A phenylalanine sits on a helix of the Holliday junction nuclease RuvC from Fuhrmanvirinae, beside an exposed strand with a second helix beyond it. This surface was the target for a 67-residue minibinder. All structures and binding outcomes here were computed, and none was measured.

Target: MPILTMGIDQSLSCTGVVLHQVEDDGSRAVVYSETISTTKDPSKSPIADTIIRSKIIADKLLDIQICWQPDYVALENLSYGSVGSATRNLAVLFGVICTTMGLQDPNAVPPTTLKKFATGNGKATKKEVLEAIDREDPAFYNFLTKVTLKGGRHDLADAFWIAKWIENENRKKP

Starting binder: MVDLSKLSPEEREKAIKEFMEAIKAPERLYKLLMRLGSGEHVLLLAFQGIQFIIRRENGELVVELND

The predicted pose of the binder on its target:
């Protein structure tokens, strides 16, 4: 049974998106990968800026969702260790994405769970999470070597593992 | 996936040409690609067993194989 999963590593500045396909013969490939970026508009209040950027990101994610019609969508869950305006901004973004994409009970993976899934270590660094892709999908790792840090290399690496995580969660069914 | 190391330069050019023609047909996909901003953001898209890397330079789509 073919399975198409969509992994989303959301942030206001750089959101990573990966569509990962498993074919009937068991072969696997990333079929689509994109970063979505927005920049702060200092002429707007902080909350208006956050809402506007969140809608831009969510609308692009919806377009991707409609275009590929993935079987499963997953996001990174909010972290309990974050404080201040960044945490609130991520919560706004999370809610806007989920409501826009029609995700009432979203598949959201905690950051430590994702790191453990990707590397075996819940305290893995961004570099270790990225490097683990070379073993799992060397072709996608090769693509990531051509993406700059500013271009979202680590955001795409996380999105890849989120797509793989939700695939694994749904492959266990009889 | 196609083994890119076995493609001649002519086969690579043909694959890119076929990909470029194919992405214009699905209106929704083409609209997504045309929203790609200039600069450091790149897109990966698979077509017929080949992963293509797409970026936008000077208002035009630039495409290469992922090898």
């Amino acid at each position: 049974m073919p399975i198409l999963t969509m992994g989303i590593d959301q942030s206001l500045s750089c959101t990573g998106v990966v569509l990962h396909q498993v074919e009937d013969d068991g072969s696997r490939a990333v079929v689509y990968s994109e970063t979505i970026s927005t920049t702060k508009d200092p002429s707007k209040s902080p909350i208006a800026d956050t809402i506007i950027r969140s809608k831009i990101i969510a609308d692009k994610l919806l377009d991707i969702q409609i275009c590929w019609q993935p079987d499963y969508v997953a996001l990174e869950n909010l972290s309990y260790g974050s404080v201040g305006s960044a945490t609130r901004n991520l919560a706004v973004l999370f809610g806007v994405i989920c409501t826009t994409m029609g995700l009432q009970d979203p598949n959201a993976v905690p950051p430590t769970t994702l790191k453990k899934f990707a590397t075996g270590n819940g305290k893995a660094t961004k570099k270790e999470v990225l490097e683990a892709i070379d073993r799992e999908d060397p072709a996608f790792y090769n693509f990531l070597t051509k993406v700059t840090l500013k271009g979202g290399r680590h955001d795409l690496a996380d999105a890849f593992w989120i797509a793989k995580w939700i695939e694994n969660e749904n492959r266990k069914k009889p | 996936m196609v083994d890119l190391s076995k493609l001649s330069p002519e086969e690579r050019e043909k694959a890119i040409k076929e990909f470029m023609e194919a992405i214009k047909a699905p209106e929704r996909l083409y609209k997504l690609l045309m929203r790609l901003g200039s600069g450091e953001h790149v897109l990966l898209l698979a077509f017929q067993g080949i992963q293509f890397i797409i970026r936008r330079e000077n208002g035009e789509l630039v495409v290469e194989l992922n090898d």

The binder's first strand paired with target Val31 and Ser33, its second helix lay against the target helix bearing Asp63, and several side chains gathered around target Phe143. Each mutant was made from, and compared with, the parent, the best design up to then. Residues are the binder's unless marked as the target's.

## Mutant 1: Ala46Ile/Gln51Ser

Ala46, on the first strand, paired with target Val31, and Gln51, on the second, hydrogen-bonded to the backbone of target Val30. The mutant was predicted to bind more weakly. Ile46 touched target Ala29 and Val31 but lost the backbone pairing, and Ser51 made no lasting contact. Either lost bond could have been responsible.

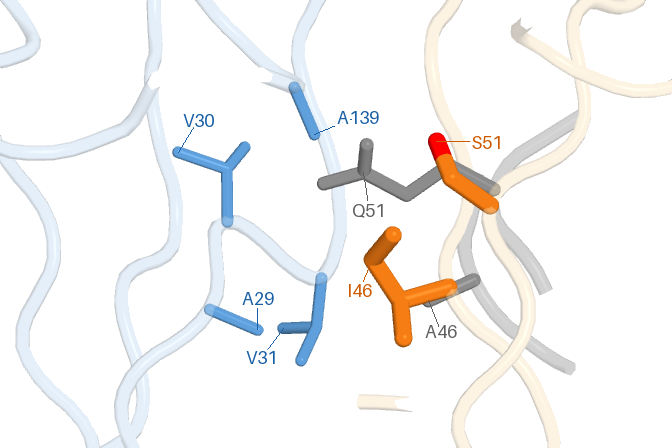
Ala46Ile/Gln51Ser by target Ala29, Val30 and Val31, with old side chains gray, new ones orange and target residues blue. In every panel, a dashed line is a polar contact in that particular model; the text follows the consensus of the predictions, so the two can differ.

## Mutant 2: Arg35Ala

Arg35, on the second helix, formed a salt bridge with target Asp63. The mutant outperformed the parent in silico and replaced it. Ala35 rested against target Glu34, while Arg28 and Leu32 lost some helix contacts. Perhaps the bridge had not repaid the cost of immobilizing a long, flexible side chain.

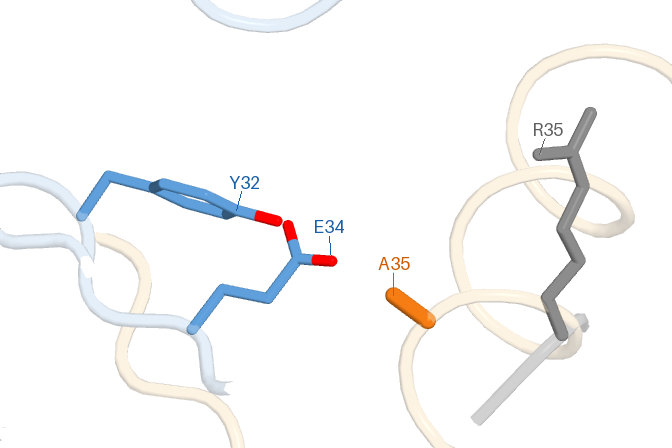
Arg35Ala near target Tyr32 and Glu34, with the old binder laid onto the new pose.

## Mutant 3: Gln48Ser

Gln48 lay in a loop, without a persistent target contact. Predicted binding was essentially unchanged, and the parent stayed. Ser48 also stood clear of the target, so either polar residue seemed acceptable.

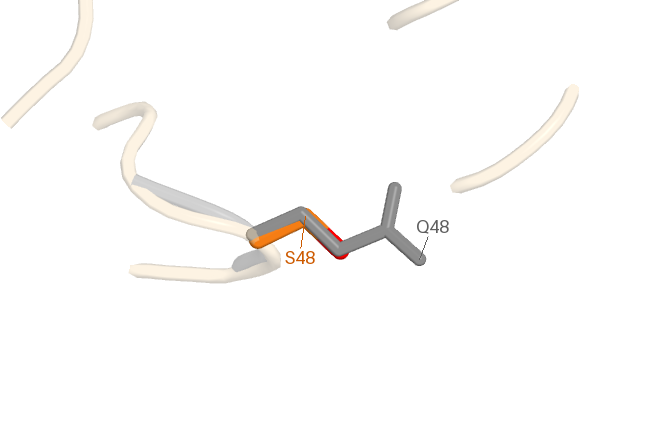
Close-up of Gln48Ser.

## Mutant 4: Lys31Tyr/Leu44Phe

Lys31, on the second helix, had no regular partner. Leu44, on the first strand, paired with target Ser33 and nestled against target Val30, Phe140 and Phe143. This mutant underperformed badly in silico. Phe44 kept those contacts, and Tyr31 added packing and a hydrogen bond with target Tyr32. The ring at 44 may have crowded its hydrophobic pocket, but neither edit was tested alone.

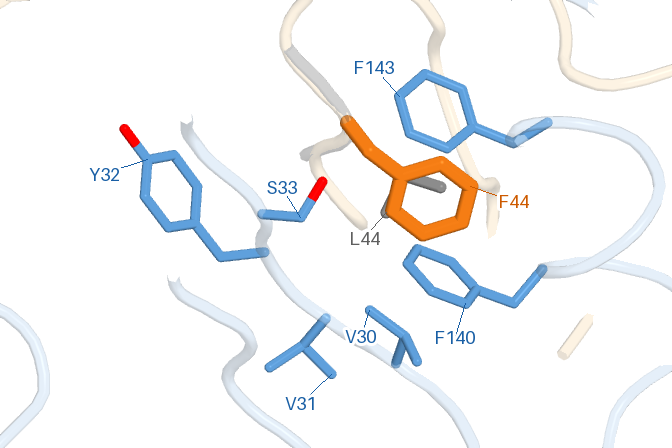
Leu44Phe among target Val30, Ser33, Phe140 and Phe143.

## Mutant 5: Leu33Ile/Val42Ala

Leu33, on the second helix, made no sustained target contact, and Val42, in the loop before the first strand, touched target Phe143. The pair was predicted to bind more tightly and became the parent. Ala42 still met target Phe143, and Ile33 stayed off the interface. Ala35 left target Glu34, while Arg28 gained a salt bridge with target Asp63 and contact with target Ile66. The helix may have settled better, through either edit or both.

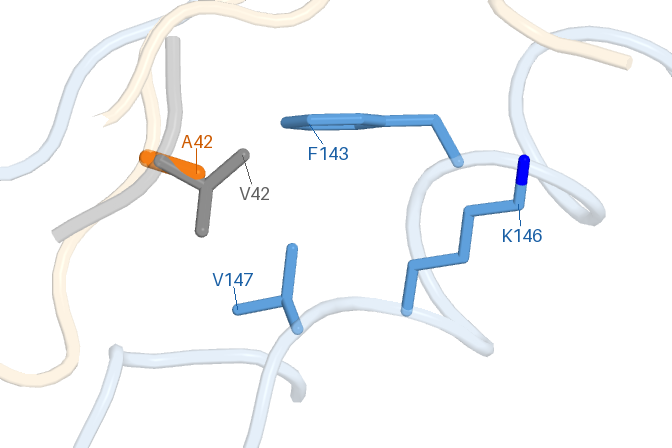
Val42Ala beside target Phe143, Lys146 and Val147.

## Mutant 6: Phe19Thr

Phe19, on the first helix, did not engage the target. Predicted binding was much weaker, and the edit was dropped. Thr19 made no contact either, so the interface offered no explanation. The ring may have supported the binder's own core.

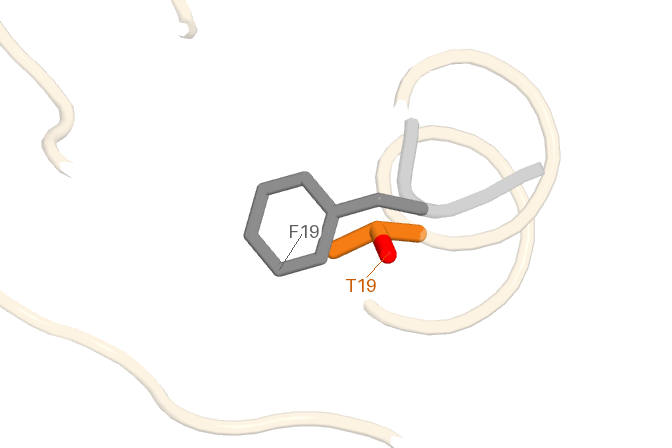
Close-up of Phe19Thr.

## Mutant 7: Leu32Ile/Asn66Trp

Leu32, on the second helix, lay against target Lys60, Asp63, Ile64 and Cys67. Asn66, near the C-terminus, hydrogen-bonded to target Asn142 and the backbone of target Ala139 and Phe143. The mutant underperformed severely in silico, and no reliable binding mode emerged. Tryptophan cannot reproduce an amide's hydrogen bonding, and isoleucine favors helices less than leucine, so either edit was suspect.

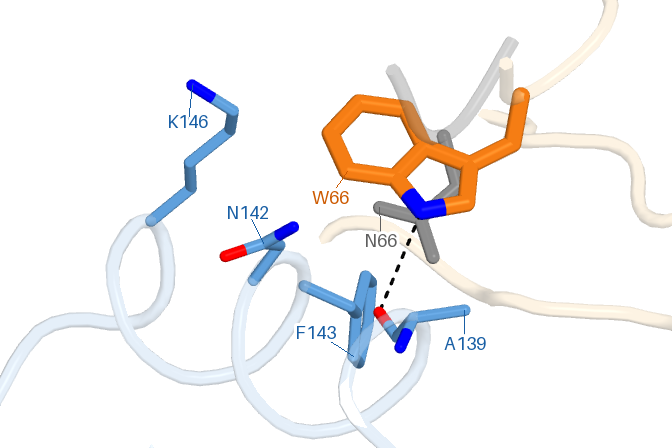
Asn66Trp near target Ala139, Asn142, Phe143 and Lys146.

## Mutant 8: Leu43Phe

Leu43, on the first strand, sat against target Tyr32 and Glu34. The mutant was predicted to bind far more weakly. Phe43 kept both neighbors, but Arg28 lost target Ile66, and Leu32 lost target Lys60 and Asp63. The bulky ring plausibly nudged the binder's helix out of place.

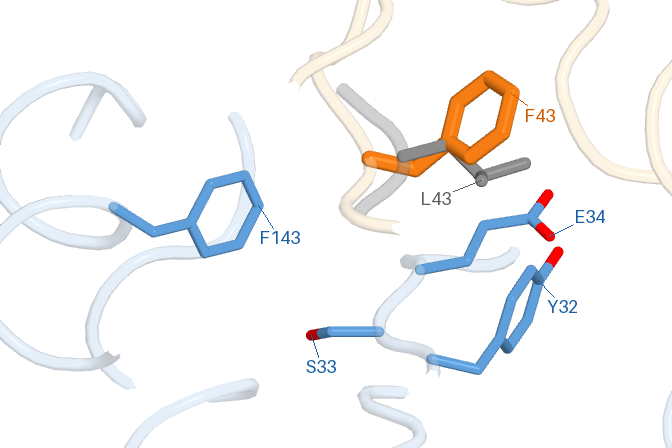
Leu43Phe by target Tyr32, Ser33 and Glu34.

## Mutant 9: Glu40Asp/Asp67Phe

Glu40, in a loop, hydrogen-bonded to target Thr148 and touched target Lys150, while the backbone of terminal Asp67 bonded to target Lys146. In silico, the mutant underperformed. Asp40 kept only target Lys150, probably being too short for the hydrogen bond, and the Phe67 backbone switched to target Asn142. His41 and Asn66 also lost bonds to the target backbone. The two edits' effects could not be separated.

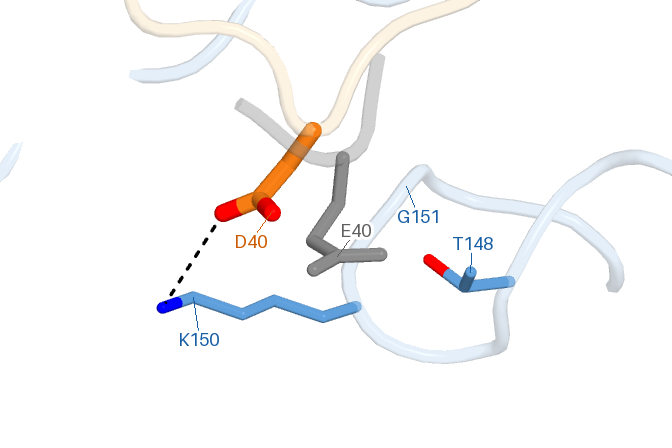
Glu40Asp near target Thr148, Lys150 and Gly151.

## Mutant 10: His41Ala

His41, in the same loop, hydrogen-bonded to target Thr35, Ser37 and the backbone of target Gly151. Weaker binding was predicted for this mutant. Ala41 only grazed target Thr35 and Gly151, and Arg28 lost its salt bridge. The imidazole had apparently anchored the loop through bonds a methyl group cannot make.

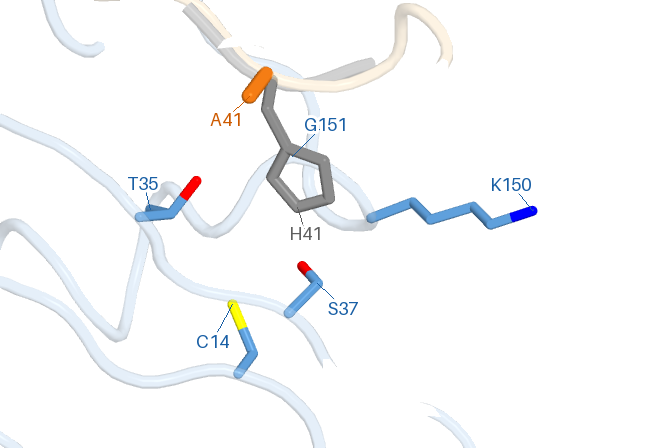
His41Ala facing target Thr35, Ser37 and Gly151.

## Mutant 11: Arg55Phe/Asp67Asn

Arg55, on the second strand, bonded to the backbone of target Lys146, and Asp67 held the same residue through its own backbone. The mutant underperformed the parent by a wide margin in silico. Phe55 found no stable partner, Asn67 merely brushed target Asn142, and the Arg28 salt bridge disappeared. Releasing target Lys146 was a likely cost, though neither edit was isolated.

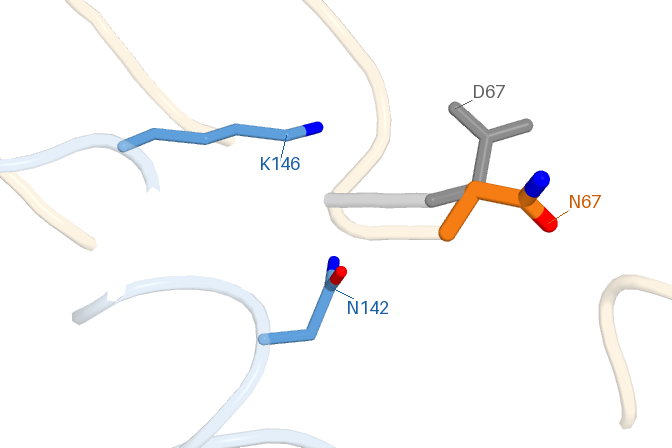
Asp67Asn near target Asn142 and Lys146.

## Mutant 12: Leu65Tyr

Leu65, on the third strand, only skimmed target Lys146. The mutant was predicted to bind more weakly. Tyr65 made the same faint contact, which left the result unexplained.

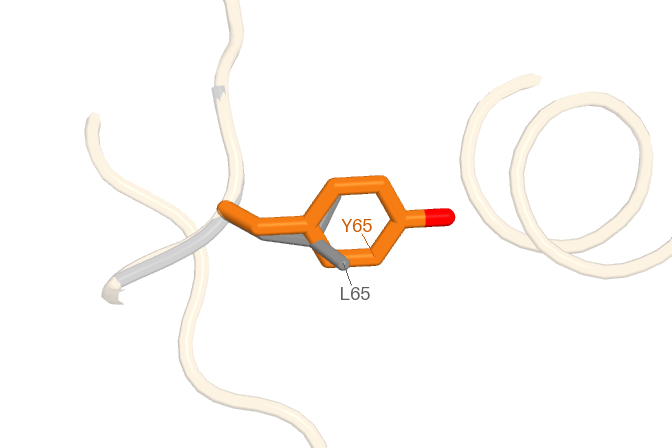
Close-up of Leu65Tyr.

## Mutant 13: Leu43Ile

Leu43 still lay against target Tyr32 and Glu34. This mutant outperformed the parent in silico and was carried forward. Ile43 kept both contacts, and Leu44 lost some packing on target Ser33. The contacts did not explain the gain, but β-branched isoleucine favors strands and may have steadied this one without phenylalanine's bulk.

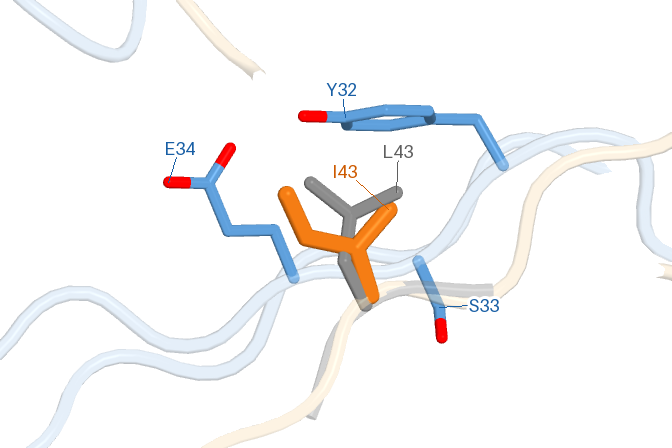
Leu43Ile by target Tyr32, Ser33 and Glu34.

## Mutant 14: Arg28Asp

Arg28, on the second helix, touched target Ile66 and Cys67 and formed a salt bridge with target Asp63. The mutant performed about as well in silico, so the parent was kept. Asp28 touched only target Cys67, but Lys31 took over the bridge and Leu29 reached target Cys67, which may have offset the charge reversal.

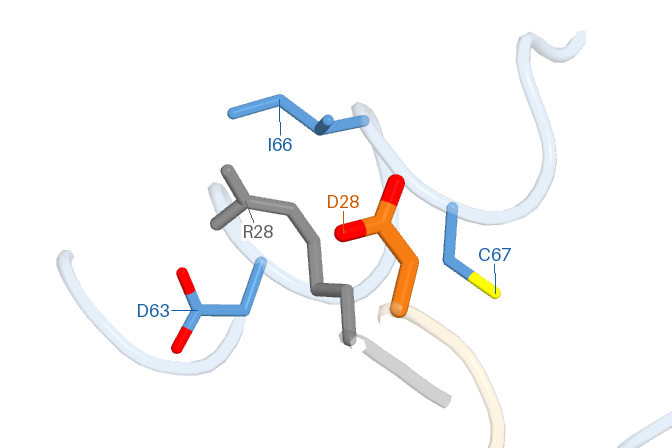
Arg28Asp opposite target Asp63, Ile66 and Cys67.

## Mutant 15: Gln51Trp

Gln51 hydrogen-bonded to the backbone of target Val30. Predicted binding became far weaker, and no dependable complex was obtained. Together with the serine in mutant 1, this suggested a need for a slim polar side chain long enough to reach that backbone.

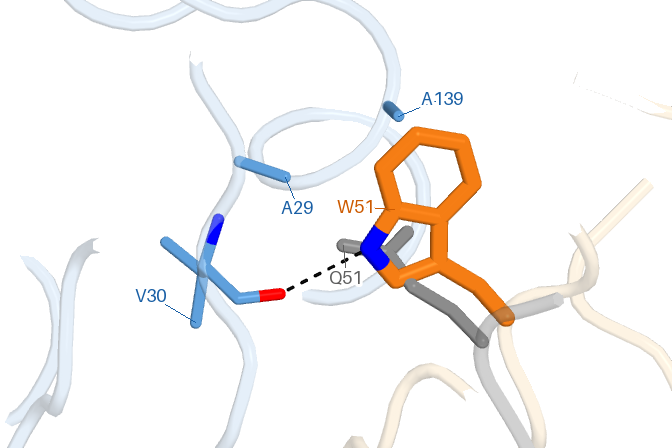
Gln51Trp near target Ala29, Val30 and Ala139.

## Mutant 16: Phe47Pro

Phe47, on the first strand, had no consistent target contact. The mutant underperformed heavily in silico. Pro47 made no contact either, but the binder shifted, losing the Arg28 salt bridge and bringing Glu40 near the like charge of target Glu34. Proline lacks a backbone NH and probably distorted the pairing strand.

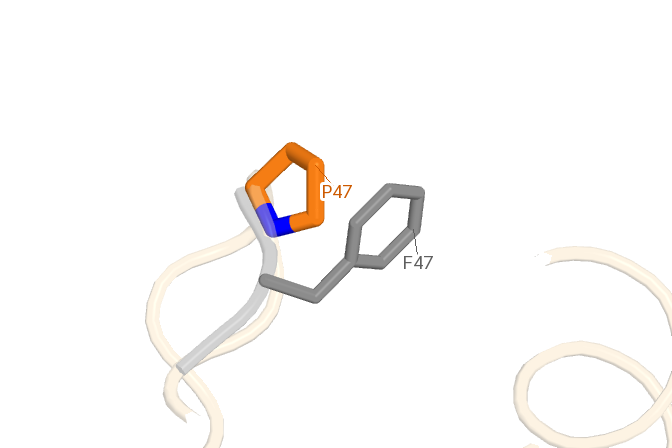
Close-up of Phe47Pro.

## Mutant 17: Leu32Phe/Asp67Thr

Leu32 touched target Lys60, Asp63 and Ile64, and the Asp67 backbone bonded to target Lys146. Much weaker binding was predicted. Phe32 traded target Lys60 for Cys67, while the Thr67 backbone bonded to both target Asn142 and Lys146. Crowding between the helices or loss of a negative charge near the lysine might have hurt, but the contacts did not settle it.

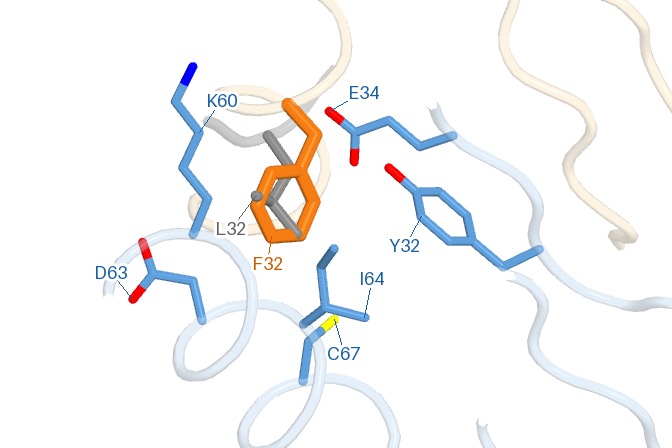
Leu32Phe among target Lys60, Asp63, Ile64 and Cys67.

## Mutant 18: Ile43Val

Ile43 rested on target Tyr32 and Glu34. The mutant underperformed in silico and was set aside. Val43 kept both partners, and Ile53 gained contact with target Lys146. Valine is also β-branched but one carbon smaller, so filling the space seemed to matter alongside strand preference.

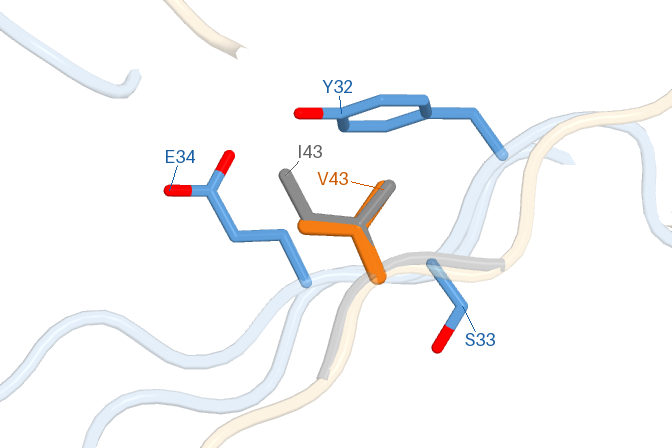
Ile43Val by target Tyr32, Ser33 and Glu34.

## What the target wants

The best design was mutant 13, carrying Leu33Ile/Arg35Ala/Val42Ala/Leu43Ile. It was predicted to bind far more tightly than the starting binder, with a confidently modelled interface.

Final binder: MVDLSKLSPEEREKAIKEFMEAIKAPERLYKLIMALGSGEHAILLAFQGIQFIIRRENGELVVELND

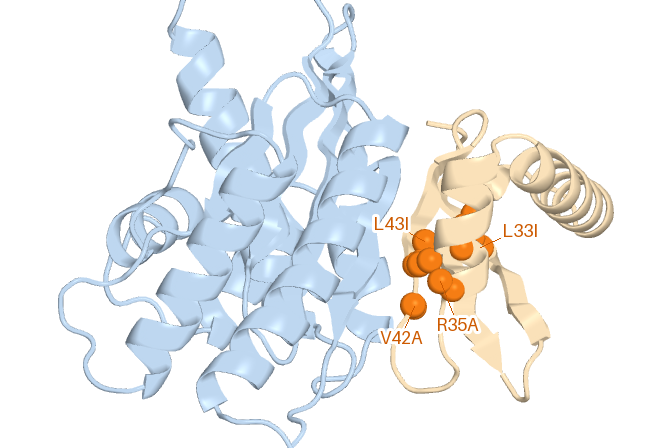
The final complex, with the target pale blue, the binder pale orange and side chains changed from the start as orange spheres.

The predictions favored an intact strand, paired through Leu44 and Ala46 with target Ser33 and Val31, with medium-sized aliphatic side chains. Isoleucine did best at 43, against target Tyr32 and Glu34. Leu44 and Ile53 covered target Phe143 alongside a small Ala42. On the helix, Leu32 met target Ile64, and alanine was preferred to arginine at 35. Target Asp63 could take its salt bridge from either Arg28 or Lys31.

Around this center, the predictions favored polar side chains able to reach their partners: His41 to target Thr35 and Gln51 to the backbone of target Val30. Glu40, Arg55, Asn66 and Asp67 also looked worth keeping, though they were only changed in paired edits.

The predictions argued against proline in the pairing strand, shrinking Phe19 and adding aromatic bulk. Every mutant that introduced an aromatic residue underperformed in silico, even when its contacts survived.